# Questions and answers on a binder for FBXL2_20

Target, FBXL2_20 from *Mytilus coruscus* (possibly one domain of the protein): MPVIHTLSLLYLDETDINDDSLHVISKNAPNLNSVSIIGCKYSTEKGILILTSSCRKLEYFGMGSSYQNLSLYAISNECSTLMYIDARSTSLSSHVKLQELTASCHRLHSIRLLKVTGLDDLAIEIIADNCTELKDAHFSGSSDITVSGVTYMLIKCRMLTELILKSCML

Binder, the 71-residue starting design: GRRELVFETPRSIAVLPFDVEDDDVGEPDIRIRRLPTDDPDVRRFANEVTVEFTNRNGDTRTQTRTLYIED

Structure prediction before any mutation:
Amino acid sequence: MPVIHTLSLLYLDETDINDDSLHVISKNAPNLNSVSIIGCKYSTEKGILILTSSCRKLEYFGMGSSYQNLSLYAISNECSTLMYIDARSTSLSSHVKLQELTASCHRLHSIRLLKVTGLDDLAIEIIADNCTELKDAHFSGSSDITVSGVTYMLIKCRMLTELILKSCML
Amino acid sequence: GRRELVFETPRSIAVLPFDVEDDDVGEPDIRIRRLPTDDPDVRRFANEVTVEFTNRNGDTRTQTRTLYIED
């Protein structure tokens, strides 16, 4: 079974990929820059943790599925190369863990949190404090973000070029 | 009707009014885009705020305002 050292991008959204497949990918393609597994209902937090702790050059990661309520914190704190996070239908139930994740991903340029539970003003402020290179943010489906949190991010993220809020109750 | 978004910092208050129609449903979608500036002391942030309202027929309309906030 060949090891694919040059494989940089793996787009697997809406497939039946599972944790065993994620383990194989993490062992055989450690130089991946971009992985998307949005809508992969058989991939769990265990497989995501294995993948994101093994792929140490990872810049883009997409995750989450309406079939599961995966924690955003399945992403390893060791994946400090991340520049783009795209999370759908996940949860961020702990501000302490959000602080740990975002402090590790301090080079983040883009964050998309769509239909993410637990996304409130404090979460926005934590992201803004730690991800100061952020250029884009897109938040959808939050009832707990107010203009106060938005204002904080606009001031703190000096590189920010675009902030999108959809289906939020501002 | 009328809605207002109020952006407050310790140094500034900006009030952005938007017109609301009776047949608008739900919360508007909001896009904030940073506008370029020649100010070398980047303490004043100019942003374009666009709100998109959807009516009960699914038709959309937008309103755009300029937001200035200061750090």

## Where does the binder sit?

The target's site combines a helix, carrying V147, V150, T151, L154 and I155, with a strand running from E162 to K166. Loops on either side add C157, R158, L160 and T161, then S167 to L170. Much of this surface is greasy, but E162, R158 and K166 bring charge.

In the starting design, the binder's third strand lies along the target's strand. The backbones of binder I30, I32 and R34 hydrogen-bond with those of target L165, L163 and T161. Binder R31 forms a salt bridge with target E162, and binder D29 reaches target K166 and the backbone of S167. Binder F7, T9 and I69 rest against the target's helix, F45 covers R158, and D71 forms a salt bridge with R158. At the other end, binder E27 lies against C168 and M169.

Structures and binding effects here are all computed, not measured, and may be mistaken. Each mutant is compared with the working design, meaning the best one so far.

## E8V + R33E

With E8V + R33E, is binding to the target tightened or loosened?

Prediction: Seemingly neither, so the working design stays as it is. Binder residue 8, on the first strand, only grazes target T151, whether it is E or V. R33, on the third strand, lies lightly against target T161 and E162; E33 instead puts a negative charge near the negative E162. That should be unfavorable, yet no loss is predicted, perhaps because this contact is slight to begin with.

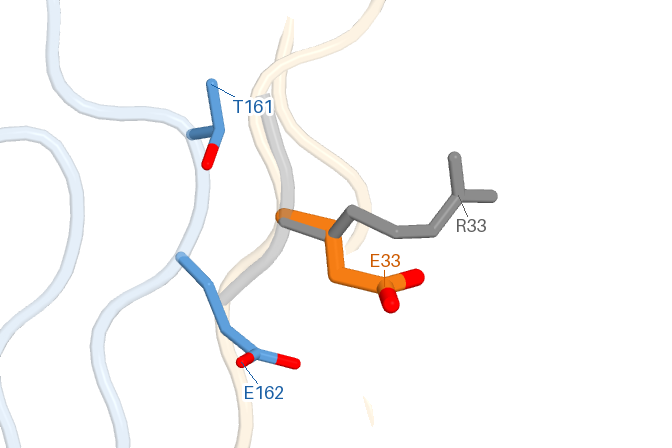
R33E beside target T161 and E162, with the old side chain in gray, the new one in orange and the target's residues in blue. Here and below, any dashes link polar atoms that lie close in one sampled model; a bond that most other predictions lack is treated as absent in the text.

## R31M + L67Y

When comparing with the working design, has the R31M + L67Y mutant improved its binding to the target?

Prediction: No, binding declines greatly, and the mutant is set aside. In the working design, R31 pairs its positive charge with target E162 and also covers I164, while L67 on the fifth strand just reaches L154. The model finds no reliable placement for the mutant, so its new contacts cannot be read. M31 has no charge to offer E162, which may contribute, but the two edits come together and neither can be blamed alone.

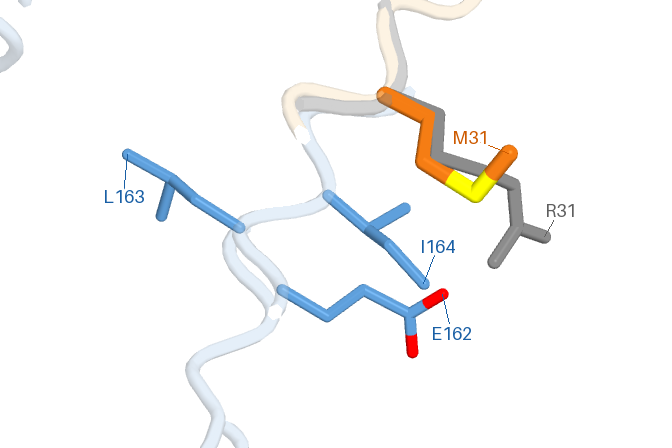
R31M, with target E162, L163 and I164.

## L67Y + E70D

What does L67Y + E70D do to the strength of the complex?

Prediction: It weakens it greatly, and the working design is kept. Y67 still only brushes target L154, as L67 does, and D70 comes just within reach of I155, where E70 has no steady contact. Around them, binder T9 loses I155 and I69 loses L154, although R34's side chain gains hydrogen bonds to the backbones of C157 and R158. The bulkier, more polar Y may disturb the greasy contacts nearby, but this mutant cannot separate its effect from that of E70D.

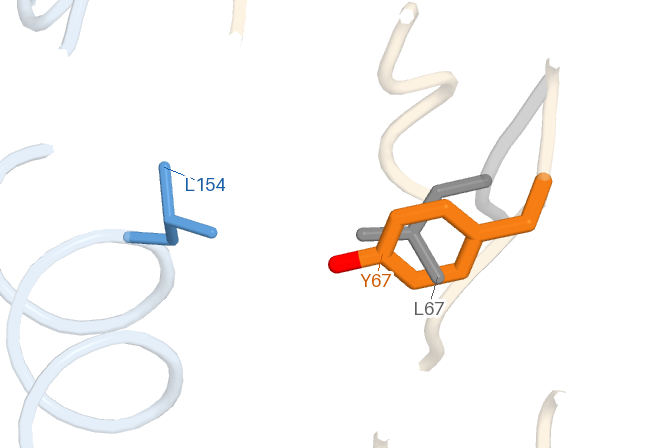
L67Y, with target L154.

## N47F

True or false: compared with the working design, N47F changes binding to the target very little.

Prediction: False; binding improves, and F47 is carried forward. N47, on the fourth strand, makes only a light contact with target L154, whereas F47 rests firmly against it. Binder R34 also gains contacts with C157, R158 and L160. In exchange, I69 loses L154 and D71 loses its salt bridge with R158. A likely reason for the net gain is that a large, greasy ring suits L154 better than a small polar side chain.

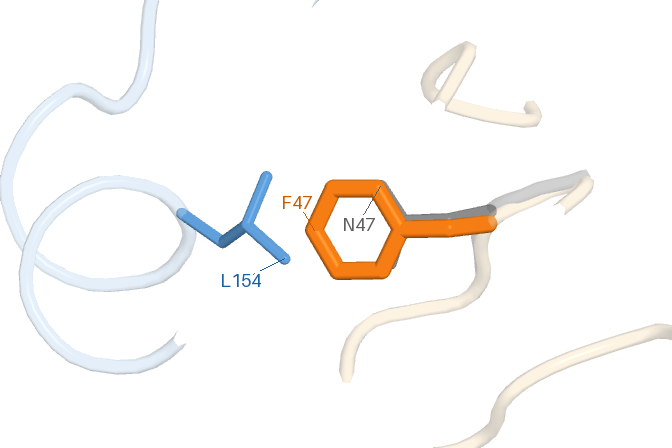
N47F, with target L154.

## E27W + V51A

True or false: E27W + V51A would cost the binder some of its binding to the target.

Prediction: False; it gains binding, and both edits join the working design. E27 sits in a loop against target C168 and M169; W27 covers M169 and L170 instead. Residue 51 has no steady target contact before or after. Elsewhere, binder L5 gains V147 and I30 gains L165, while R3 loses its side-chain hydrogen bond to the backbone of L170. W is plausibly a better match than a charged E for greasy M169 and L170, but V51A may also play a part.

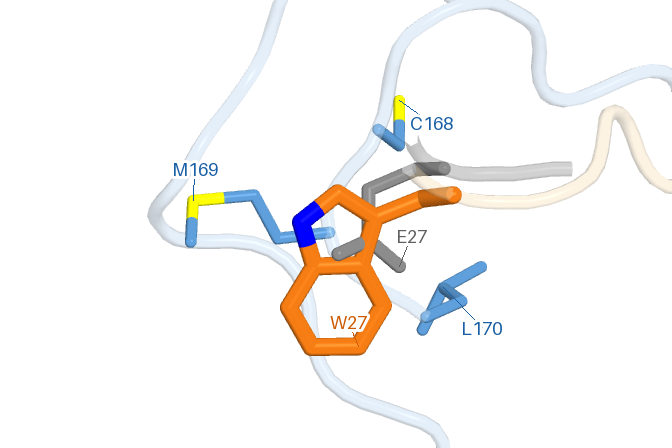
E27W, with target C168, M169 and L170.

## R3D + F47I

Can you please tell me, is the R3D + F47I mutant better, worse, or the same as the working design for binding the target?

Prediction: Worse, so R3 and F47 both stay. R3, on the first strand, has only a light contact with target L170, and D3 has no steady one. F47 covers L154, but I47 does not reach it steadily. Binder F45 shifts from R158 to L154, V42 loses its backbone hydrogen bond to R158, and I69 loses I155. The smaller I47 probably fills less of the space near L154, though R3D could share the blame.

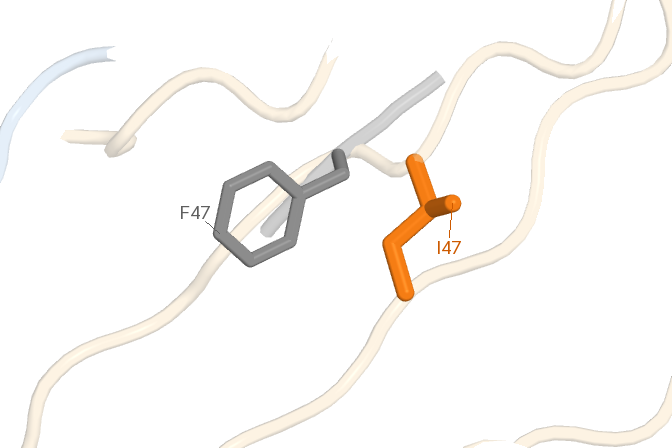
F47I, with the old binder laid onto the new pose and no target residue close enough to be drawn.

## T37S

With T37S, is binding to the target tightened or loosened?

Prediction: Seemingly neither, and T37 remains in the working design. This loop residue has no steady contact with the target, either as T or as S. The edit removes one methyl group and keeps the hydroxyl, so a small change away from the interface plausibly has little to act on.

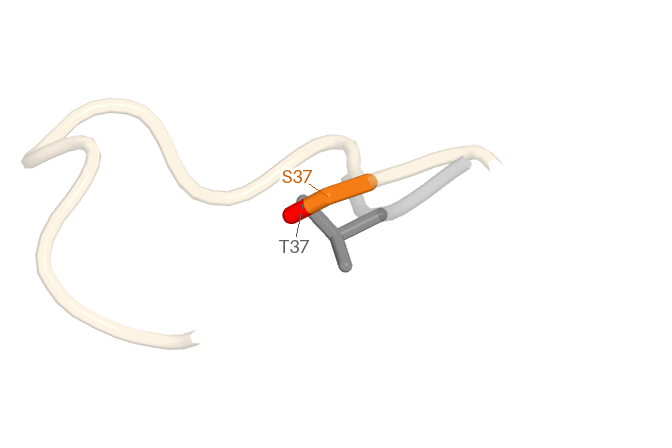
T37S, with no target residue close enough to be drawn.

## R33W

When comparing with the working design, does the R33W mutant bind the target any better?

Prediction: No, binding is on a par, and R33 is retained. In the current working design R33 lies against target E162, and W33 does the same without a charge. Its neighbor R31 loses its packing against E162. The broad W may make up for the lost charge by its size, which would fit the even result.

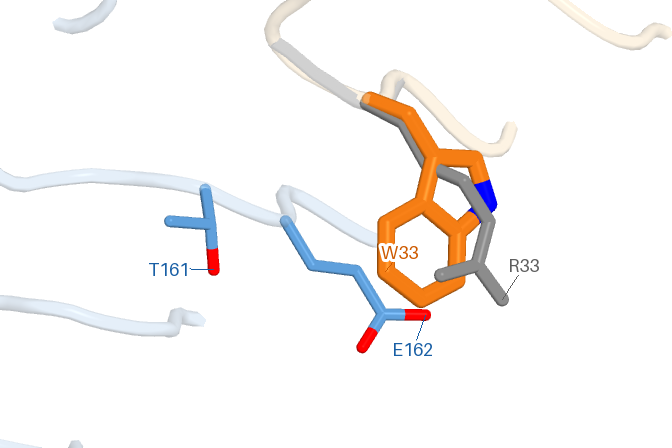
R33W, with target T161 and E162.

## R33H

What does R33H do to the strength of the complex?

Prediction: Nothing notable, so the working design is unchanged. R33's contact with target E162 gives way to a hydrogen bond from the H33 side chain to the backbone of T161. One polar contact replaces another, which may be why the balance holds. With E, W and H all predicted to be level here, though E was tried alongside E8V, the position looks tolerant.

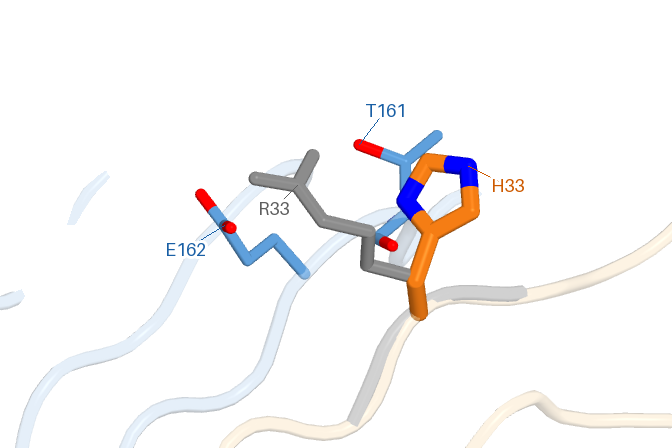
R33H, with target T161 and E162.

## W27F

True or false: compared with the working design, W27F changes binding to the target very little.

Prediction: True, and W27 stays in place. F27 covers the same target residues, M169 and L170, and binder R3 regains its side-chain hydrogen bond to the backbone of L170. Both W and F are large, greasy and aromatic, so either probably serves this patch.

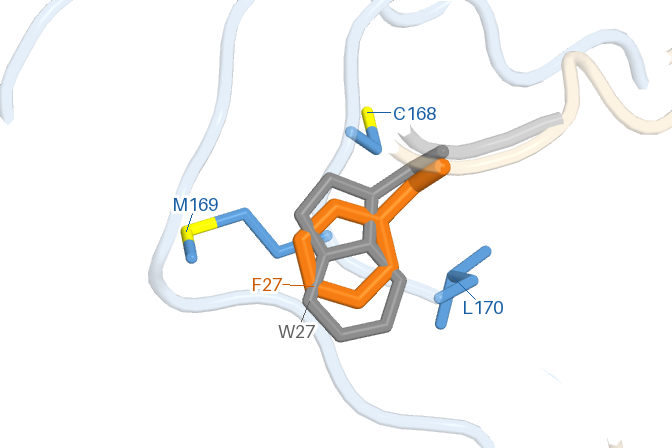
W27F, with target C168, M169 and L170.

## F47N

True or false: F47N would cost the binder some of its binding to the target.

Prediction: True, binding is lost, and F47 is kept. This edit returns residue 47 to its starting identity while leaving W27 and A51 in place. N47 only skims target L154. Binder I69 regains L154 and D71 regains its salt bridge with R158, but R34 loses its contacts with C157, R158 and L160. As the only edit here, it supports the inference that F47's greasy ring is worth more than those recovered contacts.

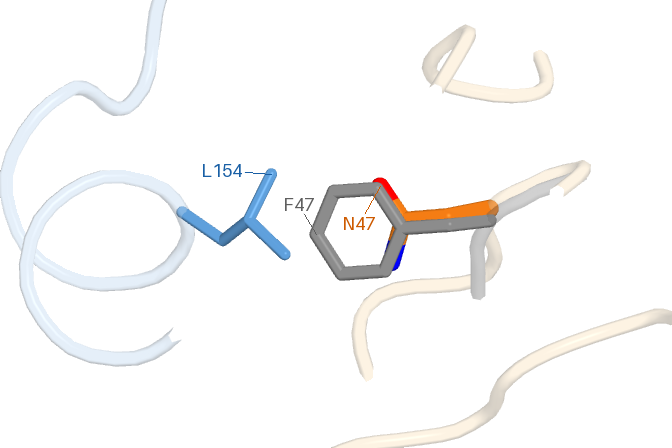
F47N, with target L154.

## F47L

Can you please tell me, is the F47L mutant better, worse, or the same as the working design for binding the target?

Prediction: Worse, by a wide margin, so F47 stays again. L47 is greasy but has no ring, and it meets target L154 only lightly. Binder R34 loses R158 and I69 loses I155, while R3 gains a side-chain hydrogen bond to the backbone of L170 and L5 gains contact with L170. Greasiness alone seems not to replace the larger aromatic side chain. The contacts do not explain why L is predicted to fall further than N.

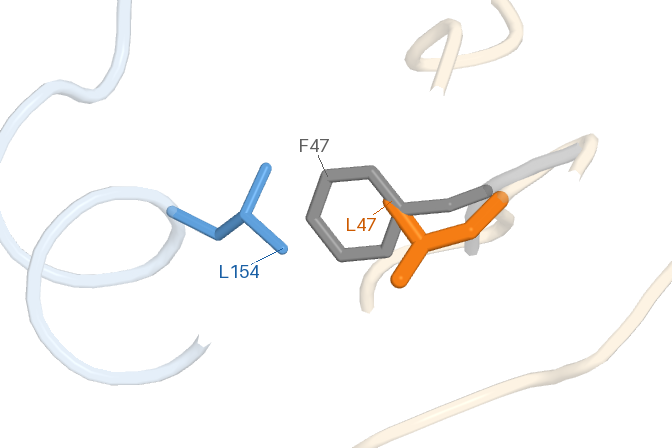
F47L, with target L154.

## R31N

With R31N, is binding to the target tightened or loosened?

Prediction: Seemingly neither, and the working design keeps R31. N31 gives up the salt bridge with target E162 and the contact with I164, yet it stays against E162 and hydrogen-bonds to it. That remaining polar contact may be enough to hold binding level, which suggests a full positive charge is not essential here.

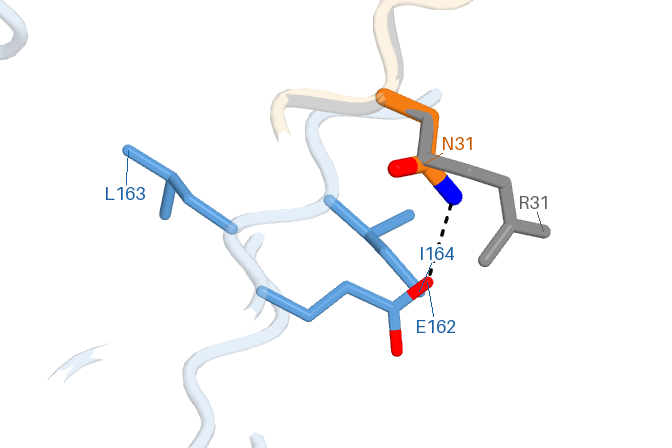
R31N, with target E162, L163 and I164.

## I32G + F47Y

When comparing with the working design, has the I32G + F47Y mutant improved its binding to the target?

Prediction: No, binding declines greatly, and neither edit is adopted. I32, on the third strand, covers target L154 and shares a backbone hydrogen bond with L163. G32 keeps the backbone bond but has no side chain to cover L154. Y47 still rests against L154 and adds a side-chain hydrogen bond to its backbone. Binder R34 loses its hydrogen bonds to L154 and C157 and its packing against R158, gaining only a bond to the backbone of R158. Losing the greasy I32 side chain is a plausible cause, but F47Y is not tested alone.

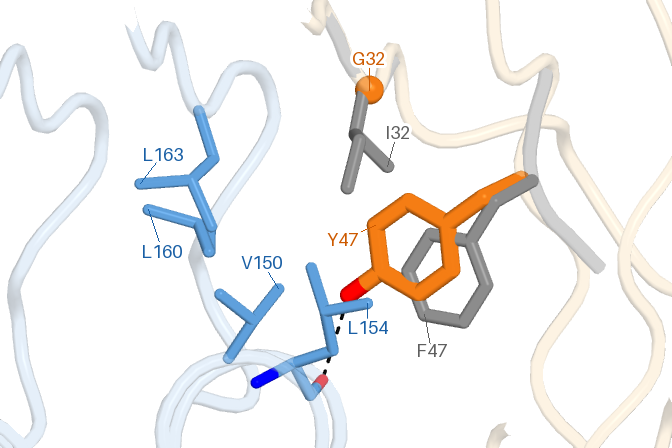
I32G and F47Y, with target V150, L154, L160 and L163.

## V42P

What does V42P do to the strength of the complex?

Prediction: Nothing notable, and V42 remains. This loop residue makes a backbone hydrogen bond to target R158 and also rests its side chain there. P42 keeps the hydrogen bond but loses the packing. The side chain's share of the contact is therefore probably minor.

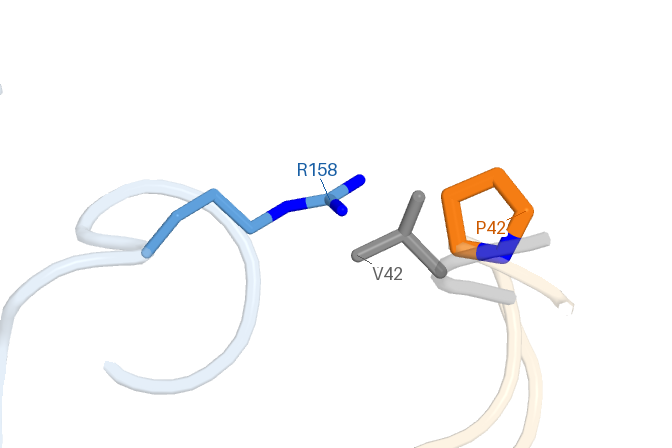
V42P, with target R158.

## I13T

True or false: compared with the working design, I13T changes binding to the target very little.

Prediction: False; binding improves, and T13 is carried forward. Residue 13 lies on the second strand and has no steady target contact as either I or T. The interface therefore does not explain the gain. T is more polar than I, so the edit might help the binder itself rather than its grip on the target, but nothing here tests that.

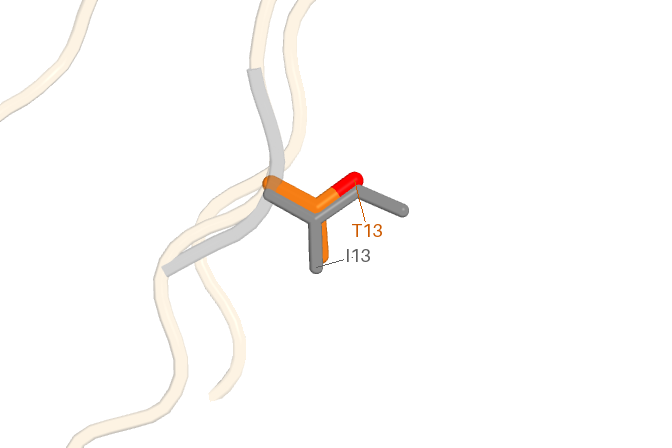
I13T, with no target residue close enough to be drawn.

## Which design comes out best?

The last working design is the overall best, combining N47F, E27W, V51A and I13T. It is predicted to bind far better than the starting design, and the model places its interface with confidence.

Final design: GRRELVFETPRSTAVLPFDVEDDDVGWPDIRIRRLPTDDPDVRRFAFEVTAEFTNRNGDTRTQTRTLYIED

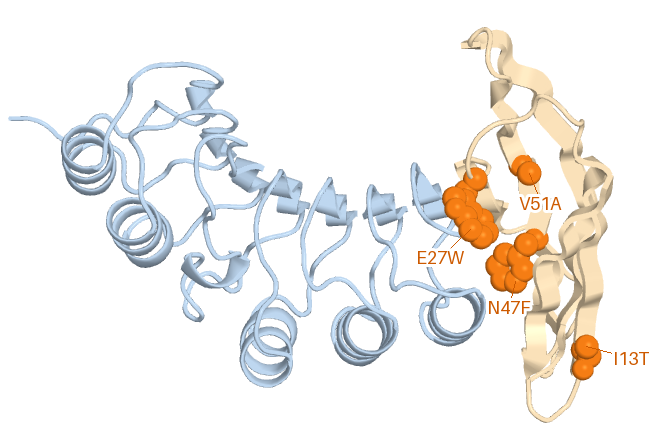
The whole final complex, with the target in pale blue, the binder in pale orange and the side chains that differ from the start as orange spheres.

## What does this target want from a binder?

The predictions favor a large aromatic side chain at binder position 47, against target L154. F is the best residue tried there: N and L are both predicted to be worse as single edits, and L much worse. I and Y also appear in weaker mutants, but each has a companion edit, so the case against them is less certain.

At position 27, beside M169 and L170, the predictions favor a broad aromatic residue, with W and F level. The gain over E arrives together with V51A, so its source is not settled.

Along the third strand, the backbone pairing with T161, L163 and L165 runs through the modelled interface and is sensibly preserved. A greasy side chain at position 32 suits L154, and G there is best avoided, though it was tried only with F47Y. Position 31 seems to need a polar partner for E162, since N does as well as R. Position 33 accepts very different side chains, so it offers little to gain. R34 reaches several backbones around L154 to T161, but it is never edited, so its importance is inferred from contacts alone.

Y at position 67 deserves caution: it occurs in two much weaker mutants, each time with another edit. Finally, I13T is a reminder that a predicted improvement can come from a residue that does not touch the target.